Q: The target is a helix-hairpin-helix domain-containing protein from Deinococcus, possibly just one domain of it: MTTRILLALSAALLLAGPAQAQTIVCKAPININTATAAQLKAIGLGPKLIDEVHEYRPFKNAAHVKKEMGKYMKAASLTKFLTCIKFK

The starting binder is a nanobody, numbered sequentially along its chain: QVKLQESGGGLVQPGGSLRLSCASSVPLSRFHRLGWYRQAPGKQRELVAGIGEYDVTMYADSVKGRFTISRDDAKNTVFLQMNSLTTEDTAVYYCNARATVGGRRYKYWGQGTQVTVSS

Here is the predicted structure of the unmutated complex.
């Protein structure tokens, strides 16, 4: 019973664990170079990716974003993210 | 060891102009981002202007259209041209540079230069 509760807490970390996986929700394009942390969070970026945006902006284009952020995102999430951003 | 040295601050009347300079002891190409920050008394340090790897610029809304950031790679120098100054622009202005070397992030700050807008 206690072991199952500990495994359930570990499974609850799995329920919170995909918090490192990016689920991108794009209601309208955002300007990556002026977006607030709240806007970046709302489209699905976690704290590490928000920090990457703040470190390397202003970005020129999608290739620049991919260069600095692509290694932290699964390919499908990156593709969806790139369709959700603009630079001006 | 990276050193940033600001200059060009001073006392100016409202509506006046100043040009700040930030000389770097190393080539500017080492940095993926250069910028100017300011801190007014009792306030937190805020970004004023930034210039990135491809010379893409960004500005705080309060200075947009009045301030221009630029760089001269031959002189290892970053500039902030400040026009139409108001008393709200009174602050210490800091040069900042950011680099990634061997996977580590480095932030470099100058000592600051005082800008005072007063009649």
């Amino acid at each position: 019973m206690t072991t199952r509760i500990l495994l359930a807490l570990s499974a609850a970390l799995l329920l919170a664990g995909p918090a490192q996986a990016q689920t991108i929700v794009c209601k309208a394009p955002i300007n990556i170079n002026t977006a607030t942390a709240a806007q970046l969070k709302a489209i699905g970026l976690g704290p590490k990716l928000i920090d990457e945006v703040h470190e390397y902006r202003p970005f020129k284009n999608a290739a620049h974003v991919k260069k600095e952020m692509g290694k932290y995102m699964k390919a499908a999430s990156l593709t969806k993210f790139l369709t959700c951003i603009k630079f001006k | 060891q990276v050193k940033l040295q600001e200059s060009g601050g001073g006392l100016v009347q409202p509506g006046g102009s100043l040009r700040l300079s930030c000389a770097s002891s190393v080539p500017l190409s080492r940095f993926h981002r250069l910028g100017w920050y300011r801190q007014a008394p009792g306030k937190q340090r805020e970004l004023v202007a930034g210039i990135g790897e491809y010379d893409v610029t960004m500005y705080a809304d309060s200075v947009k259209g009045r301030f221009t950031i630029s760089r001269d790679d031959a002189k290892n120098t970053v500039f902030l041209q400040m026009n139409s100054l108001t008393t709200e622009d009174t602050a210490v202005y800091y040069c900042n540079a950011r680099a990634t070397v061997g996977g580590r992030r480095y932030k470099y700050w100058g000592q600051g230069t005082q800008v005072t807008v007063s009649s």

A: Every structure here, and every gain, loss or tie in binding, is computed rather than measured.

Q: With arginine in place of Tyr54 in CDR2, is the binder a weaker or stronger partner for the target?

A: Far weaker, the predictions say. The tyrosine rests against the target's Lys60 and His64, whereas the variant has no reliable docking position. A positive charge near those residues and the target's Lys67 is probably repelled. The starting design remains the incumbent.

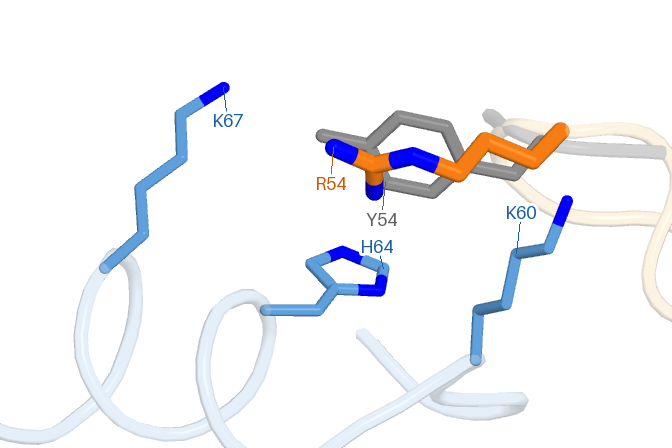
Arginine (orange) in place of the binder's Tyr54 (gray), with the target's Lys60, His64 and Lys67 in blue. These views use one predicted model apiece and draw its polar contacts as dashes; a bond that most other predictions lack is treated as absent in the text.

Q: Suppose asparagine goes in place of Arg105, in CDR3. What happens to binding?

A: Predicted binding falls sharply. The arginine forms salt bridges with the target's Asp51 and Glu52 and lies against its Glu55. With asparagine no convincing complex emerges, plausibly because a short, neutral side chain cannot pair with that acidic cluster.

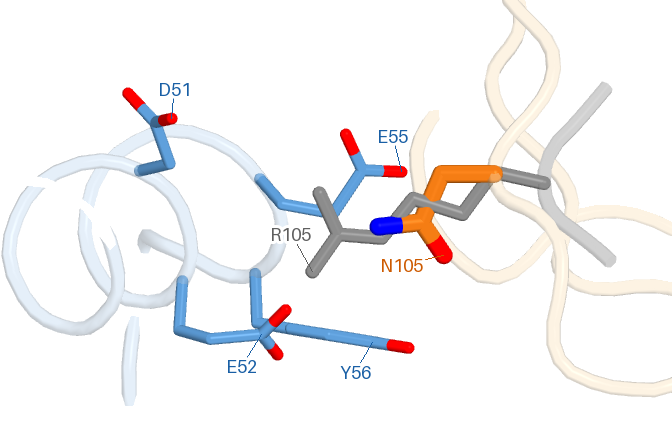
Asparagine in place of Arg105, by the target's Asp51, Glu52 and Glu55.

Q: Is arginine in place of Thr57 in CDR2, with threonine in place of Arg98 in CDR3, an upgrade?

A: No, a large predicted downgrade. The binder's Thr57 only grazes the target's Pro58, but Arg98 makes a salt bridge with the target's Glu55. The variant cannot be placed with confidence. Losing that bridge is a likely cause, though the two changes are not tested apart.

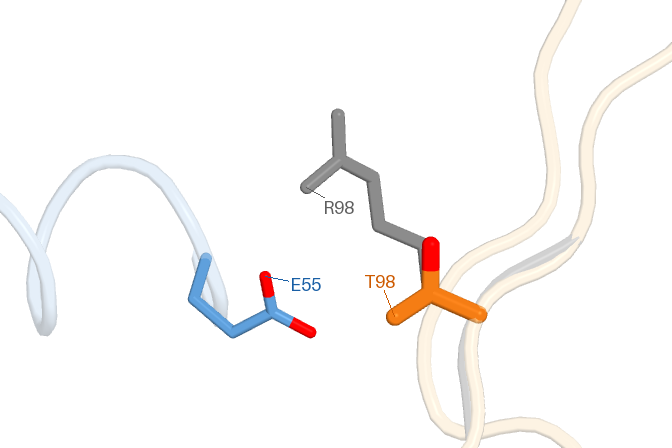
Threonine in place of Arg98 near the target's Glu55, overlaid on the incumbent's pose.

Q: Does glutamine in place of Val56, in CDR2, hurt or help binding?

A: It helps, according to the predictions. Valine sits against the target's Pro58 and Lys60. Glutamine keeps both contacts and adds a hydrogen bond to the backbone of that proline, which probably explains the gain. This variant becomes the incumbent.

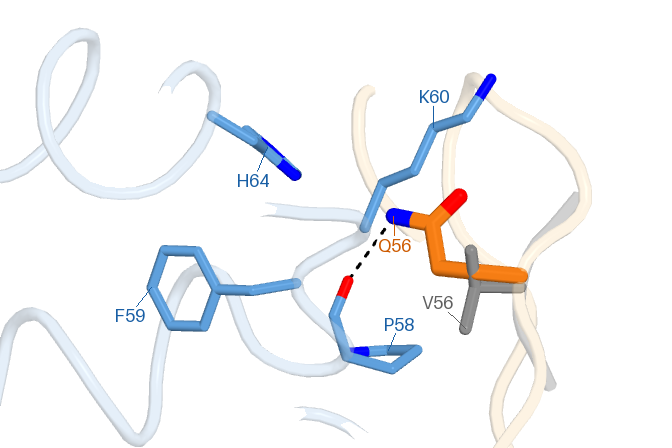
Glutamine in place of Val56, beside the target's Pro58, Phe59 and Lys60.

Q: How would you describe the impact of valine in place of His32 in CDR1, together with tryptophan in place of Met58 in CDR2?

A: Strongly negative, the modelling suggests. The binder's His32 hydrogen-bonds to the target's Glu55 and leans on its Tyr56, while Met58 lies along the target's Arg57 and Pro58. The variant finds no dependable pose. Valine cannot make that hydrogen bond and tryptophan may be too bulky, so either could be responsible.

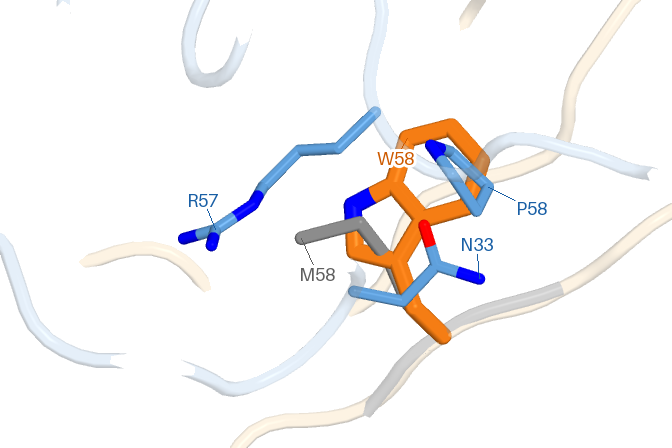
Tryptophan in place of Met58 near the target's Asn33, Arg57 and Pro58, overlaid on the incumbent's pose.

Q: Take proline in place of Gly50 and methionine in place of Tyr54, both in CDR2, plus alanine in place of Thr100 in CDR3. A weaker or stronger partner?

A: Stronger, by prediction. Proline settles against the target's Pro58, which glycine hardly reaches. Methionine keeps the tyrosine's contacts with the target's Lys60 and His64. Alanine gives up the threonine's hydrogen bond to the target's Tyr56 and only brushes that residue.

The pose also moves, and the binder's Met58 gains contact with the target's Asn33. Better packing may outweigh the lost bond, but no single change can take the credit. All three pass into the new incumbent.

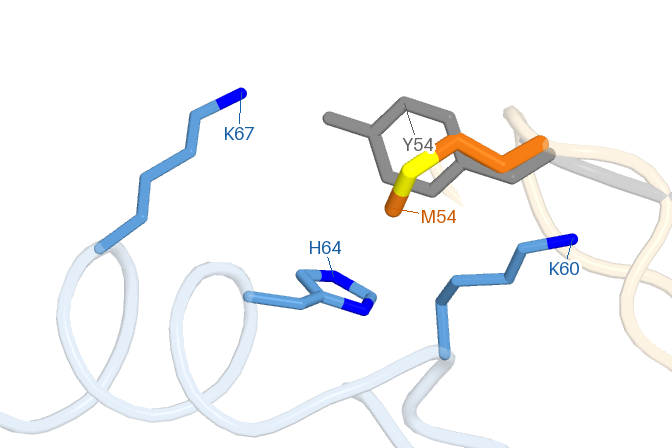
Methionine in place of Tyr54, by the target's Lys60, His64 and Lys67.

Q: Suppose the next round puts leucine in place of Met54 and methionine in place of Ala100. What happens to binding?

A: Computed binding decreases. Leucine meets the target's Lys60 and His64 as methionine does, and the larger side chain at binder position 100 still scarcely reaches the target's Tyr56. However, the binder shifts, and its Arg105 loses the salt bridge to the target's Asp51. That distant loss may explain the decline, and neither change is kept.

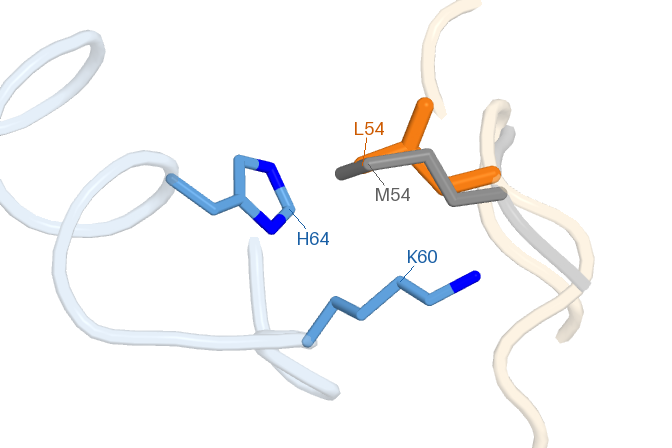
Leucine in place of Met54, against the target's Lys60 and His64.

Q: Is lysine in place of His32, with histidine in place of Arg105, an upgrade?

A: No, it is modelled as a steep downgrade. In the incumbent, His32 touches the target's Glu55 and Tyr56, hydrogen-bonding to the former, and Arg105 bridges to the target's Asp51 and Glu52. The variant has no credible binding mode. Histidine is shorter than arginine and mostly uncharged, which could be enough, so the lysine's own effect is unknown.

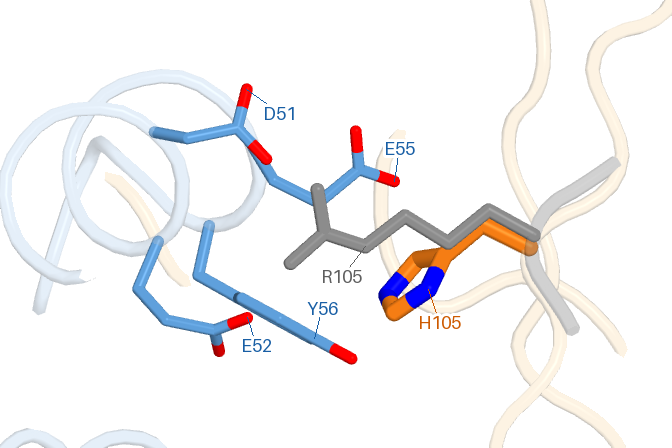
Histidine in place of Arg105 near the target's Asp51, Glu52 and Glu55, overlaid on the incumbent's pose.

Q: Does tyrosine in place of His32, along with tyrosine in place of Lys107 in CDR3, hurt or help?

A: It hurts predicted binding badly, leaving the docking uncertain. The binder's Lys107 only skims the target's Glu55, while His32 hydrogen-bonds to it. A larger ring might not fit the histidine's spot, but removing a positive charge near an acidic surface could matter too.

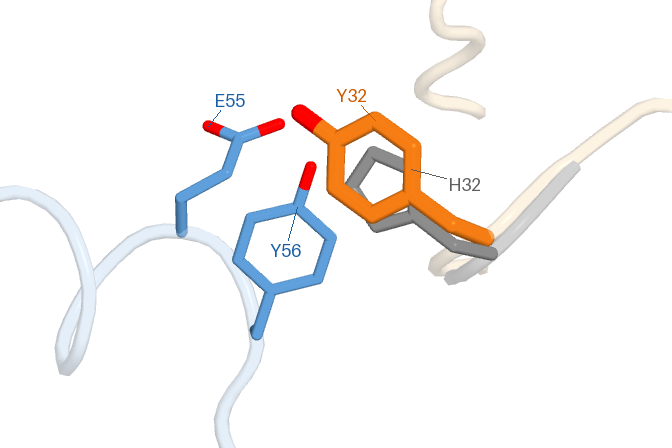
Tyrosine in place of His32 near the target's Glu55 and Tyr56, overlaid on the incumbent's pose.

Q: How would you describe the impact of serine in place of the binder's Gln56?

A: Very negative in the predictions, with no trustworthy pose. Serine is probably too short to reproduce glutamine's hydrogen bond to the backbone of the target's Pro58. It also offers less surface than glutamine or the original valine for packing against that proline and the target's Lys60.

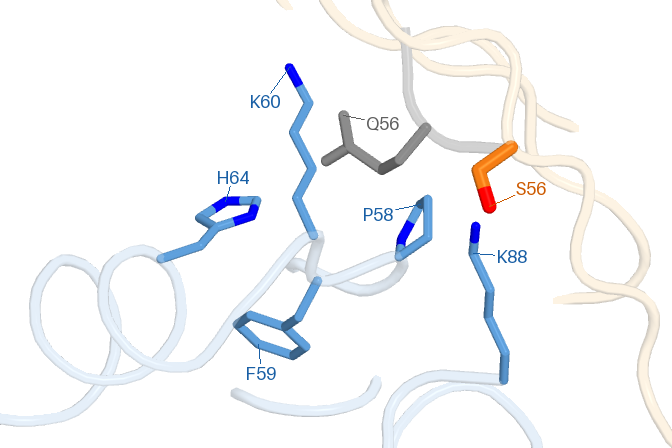
Serine in place of Gln56, near the target's Pro58, Phe59 and Lys60.

Q: With lysine in place of Arg33 in CDR1, and tyrosine in place of Met54, is the binder a weaker or stronger partner?

A: Stronger, as computed. The arginine hydrogen-bonds to the backbone of the target's His54 and Arg57. Lysine keeps both bonds and adds the backbone of the target's Glu55. Its compact charged tip may suit the carbonyl oxygens where the helix ends.

In a shifted pose, the restored tyrosine lies against the target's Lys60 and His64 and now hydrogen-bonds to its Lys67. Either change could drive the gain, and both join the incumbent.

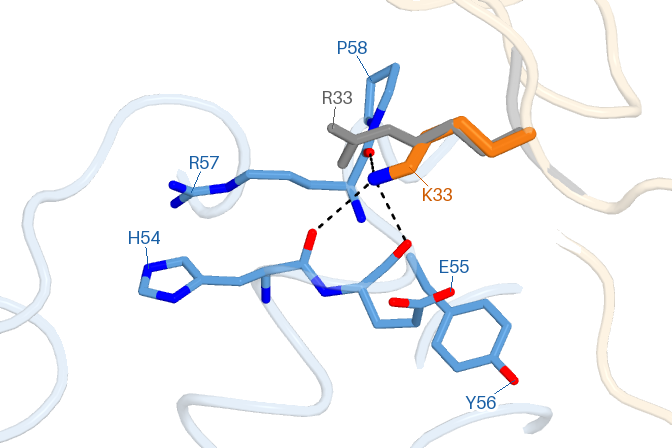
Lysine in place of Arg33, by the target's His54, Glu55 and Arg57.

Q: Suppose the binder takes proline in place of Tyr54, phenylalanine in place of Met58 and valine in place of Arg105. What happens to binding?

A: It is expected to drop steeply, and no clear pose remains. Proline cannot make the tyrosine's hydrogen bond to the target's Lys67. Phenylalanine puts a rigid ring where flexible methionine meets the target's Asn33, Arg57 and Pro58. Valine cannot form salt bridges with the target's Asp51 and Glu52. The blame cannot be divided among them.

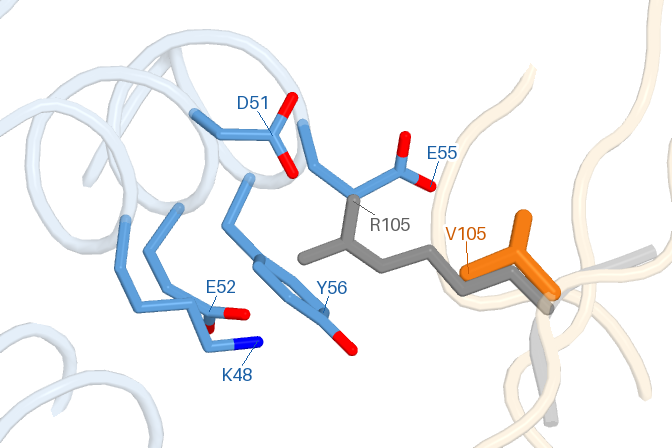
Valine in place of Arg105 near the target's Lys48, Asp51 and Glu52, overlaid on the incumbent's pose.

Q: Is glutamine in place of Arg105 an upgrade?

A: No, a major downgrade in predicted binding, with no well-defined complex. The incumbent's arginine sits near the target's Lys48, a like charge, yet its salt bridges to the target's Asp51 and Glu52 seem to matter far more. Glutamine is fairly long and polar, so the missing charge is the likely problem.

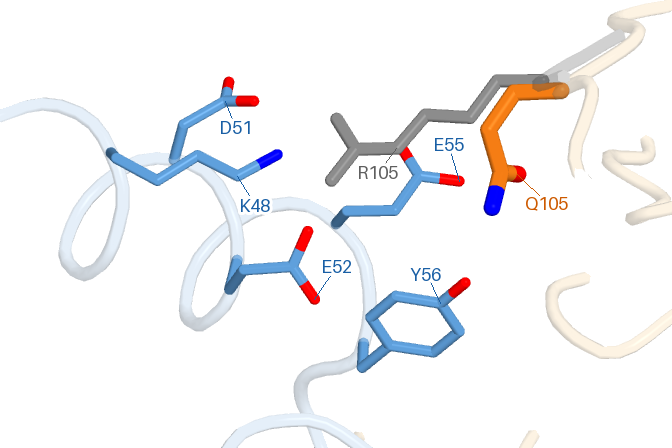
Glutamine in place of Arg105 near the target's Lys48, Asp51 and Glu52, overlaid on the incumbent's pose.

Q: Does isoleucine in place of the binder's Gln56 hurt or help?

A: It hurts considerably, the modelling indicates. Isoleucine packs against the target's Pro58 and also its Lys60, which glutamine no longer contacts in the incumbent. But the hydrogen bond to the proline's backbone goes, as does the one from the binder's Tyr54 to the target's Lys67. Extra packing apparently cannot make up for them.

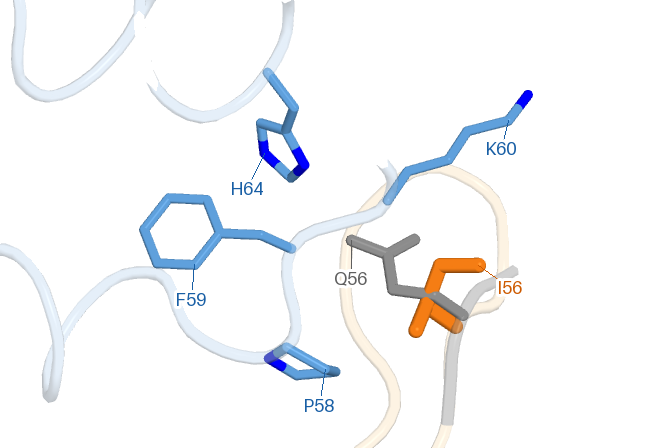
Isoleucine in place of Gln56, beside the target's Pro58, Phe59 and Lys60.

Q: How would you describe the impact of glycine in place of Arg105?

A: Severely negative, by prediction, and the binder has no secure placement. Glycine leaves no side chain to pair with the target's Asp51 and Glu52 or cover its Glu55, and it may loosen CDR3 as well.

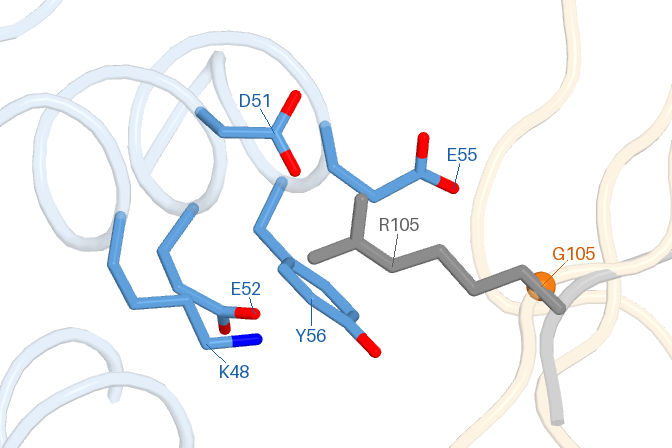
Glycine in place of Arg105 near the target's Asp51, Glu52 and Glu55, overlaid on the incumbent's pose.

Q: With histidine in place of the binder's Lys33, is it a weaker or stronger partner?

A: Much weaker, the predictions say, with no convincing pose. Lysine reaches the backbone of the target's His54, Glu55 and Arg57. Histidine probably lacks the reach and steady positive charge that lysine and arginine share.

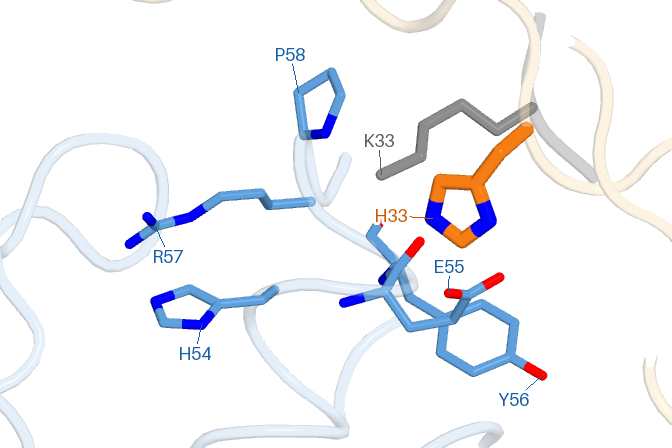
Histidine in place of Lys33 near the target's His54, Glu55 and Arg57, overlaid on the incumbent's pose.

Q: Which design comes out best overall?

A: The incumbent carrying lysine in place of Arg33, proline in place of Gly50, glutamine in place of Val56 and alanine in place of Thr100, with Tyr54 restored. It is predicted to bind far better than the start, though confidence in its interface is only moderate.

Its sequence is: QVKLQESGGGLVQPGGSLRLSCASSVPLSRFHKLGWYRQAPGKQRELVAPIGEYDQTMYADSVKGRFTISRDDAKNTVFLQMNSLTTEDTAVYYCNARAAVGGRRYKYWGQGTQVTVSS

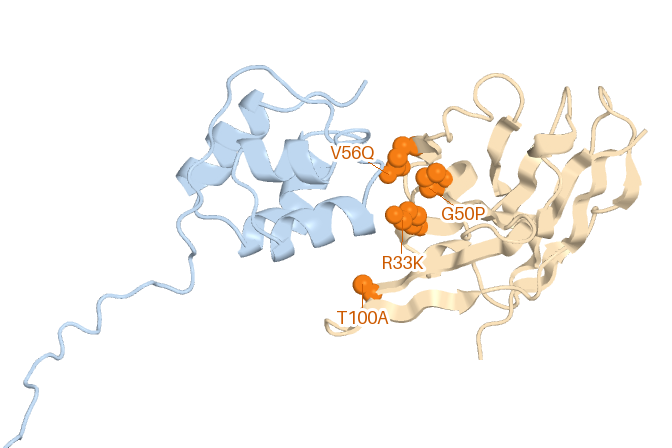
The final complex, with the target pale blue, the binder pale orange and side chains that differ from the start as orange spheres.

Q: What does this target want from a binder?

A: Along the acidic helix, the predictions favor long, positive side chains: the binder's Arg105 for the target's Asp51 and Glu52, Arg98 for its Glu55, and Lys33 for the backbone at the helix's end. The binder's His32 also holds the target's Glu55, though its replacements, like that of Arg98, come only alongside other changes.

Around the target's Pro58, they favor close packing from the binder's Pro50 and Met58, plus a backbone hydrogen bond from Gln56. By the target's Lys60, His64 and Lys67, they favor a large uncharged side chain such as the binder's Tyr54, with its Glu53 pairing with that Lys67. The hydrogen bond from binder position 100 seems dispensable.

On the binder, they argue against arginine at 54, histidine at 33, serine or isoleucine at 56 and, most consistently, giving up the arginine at 105.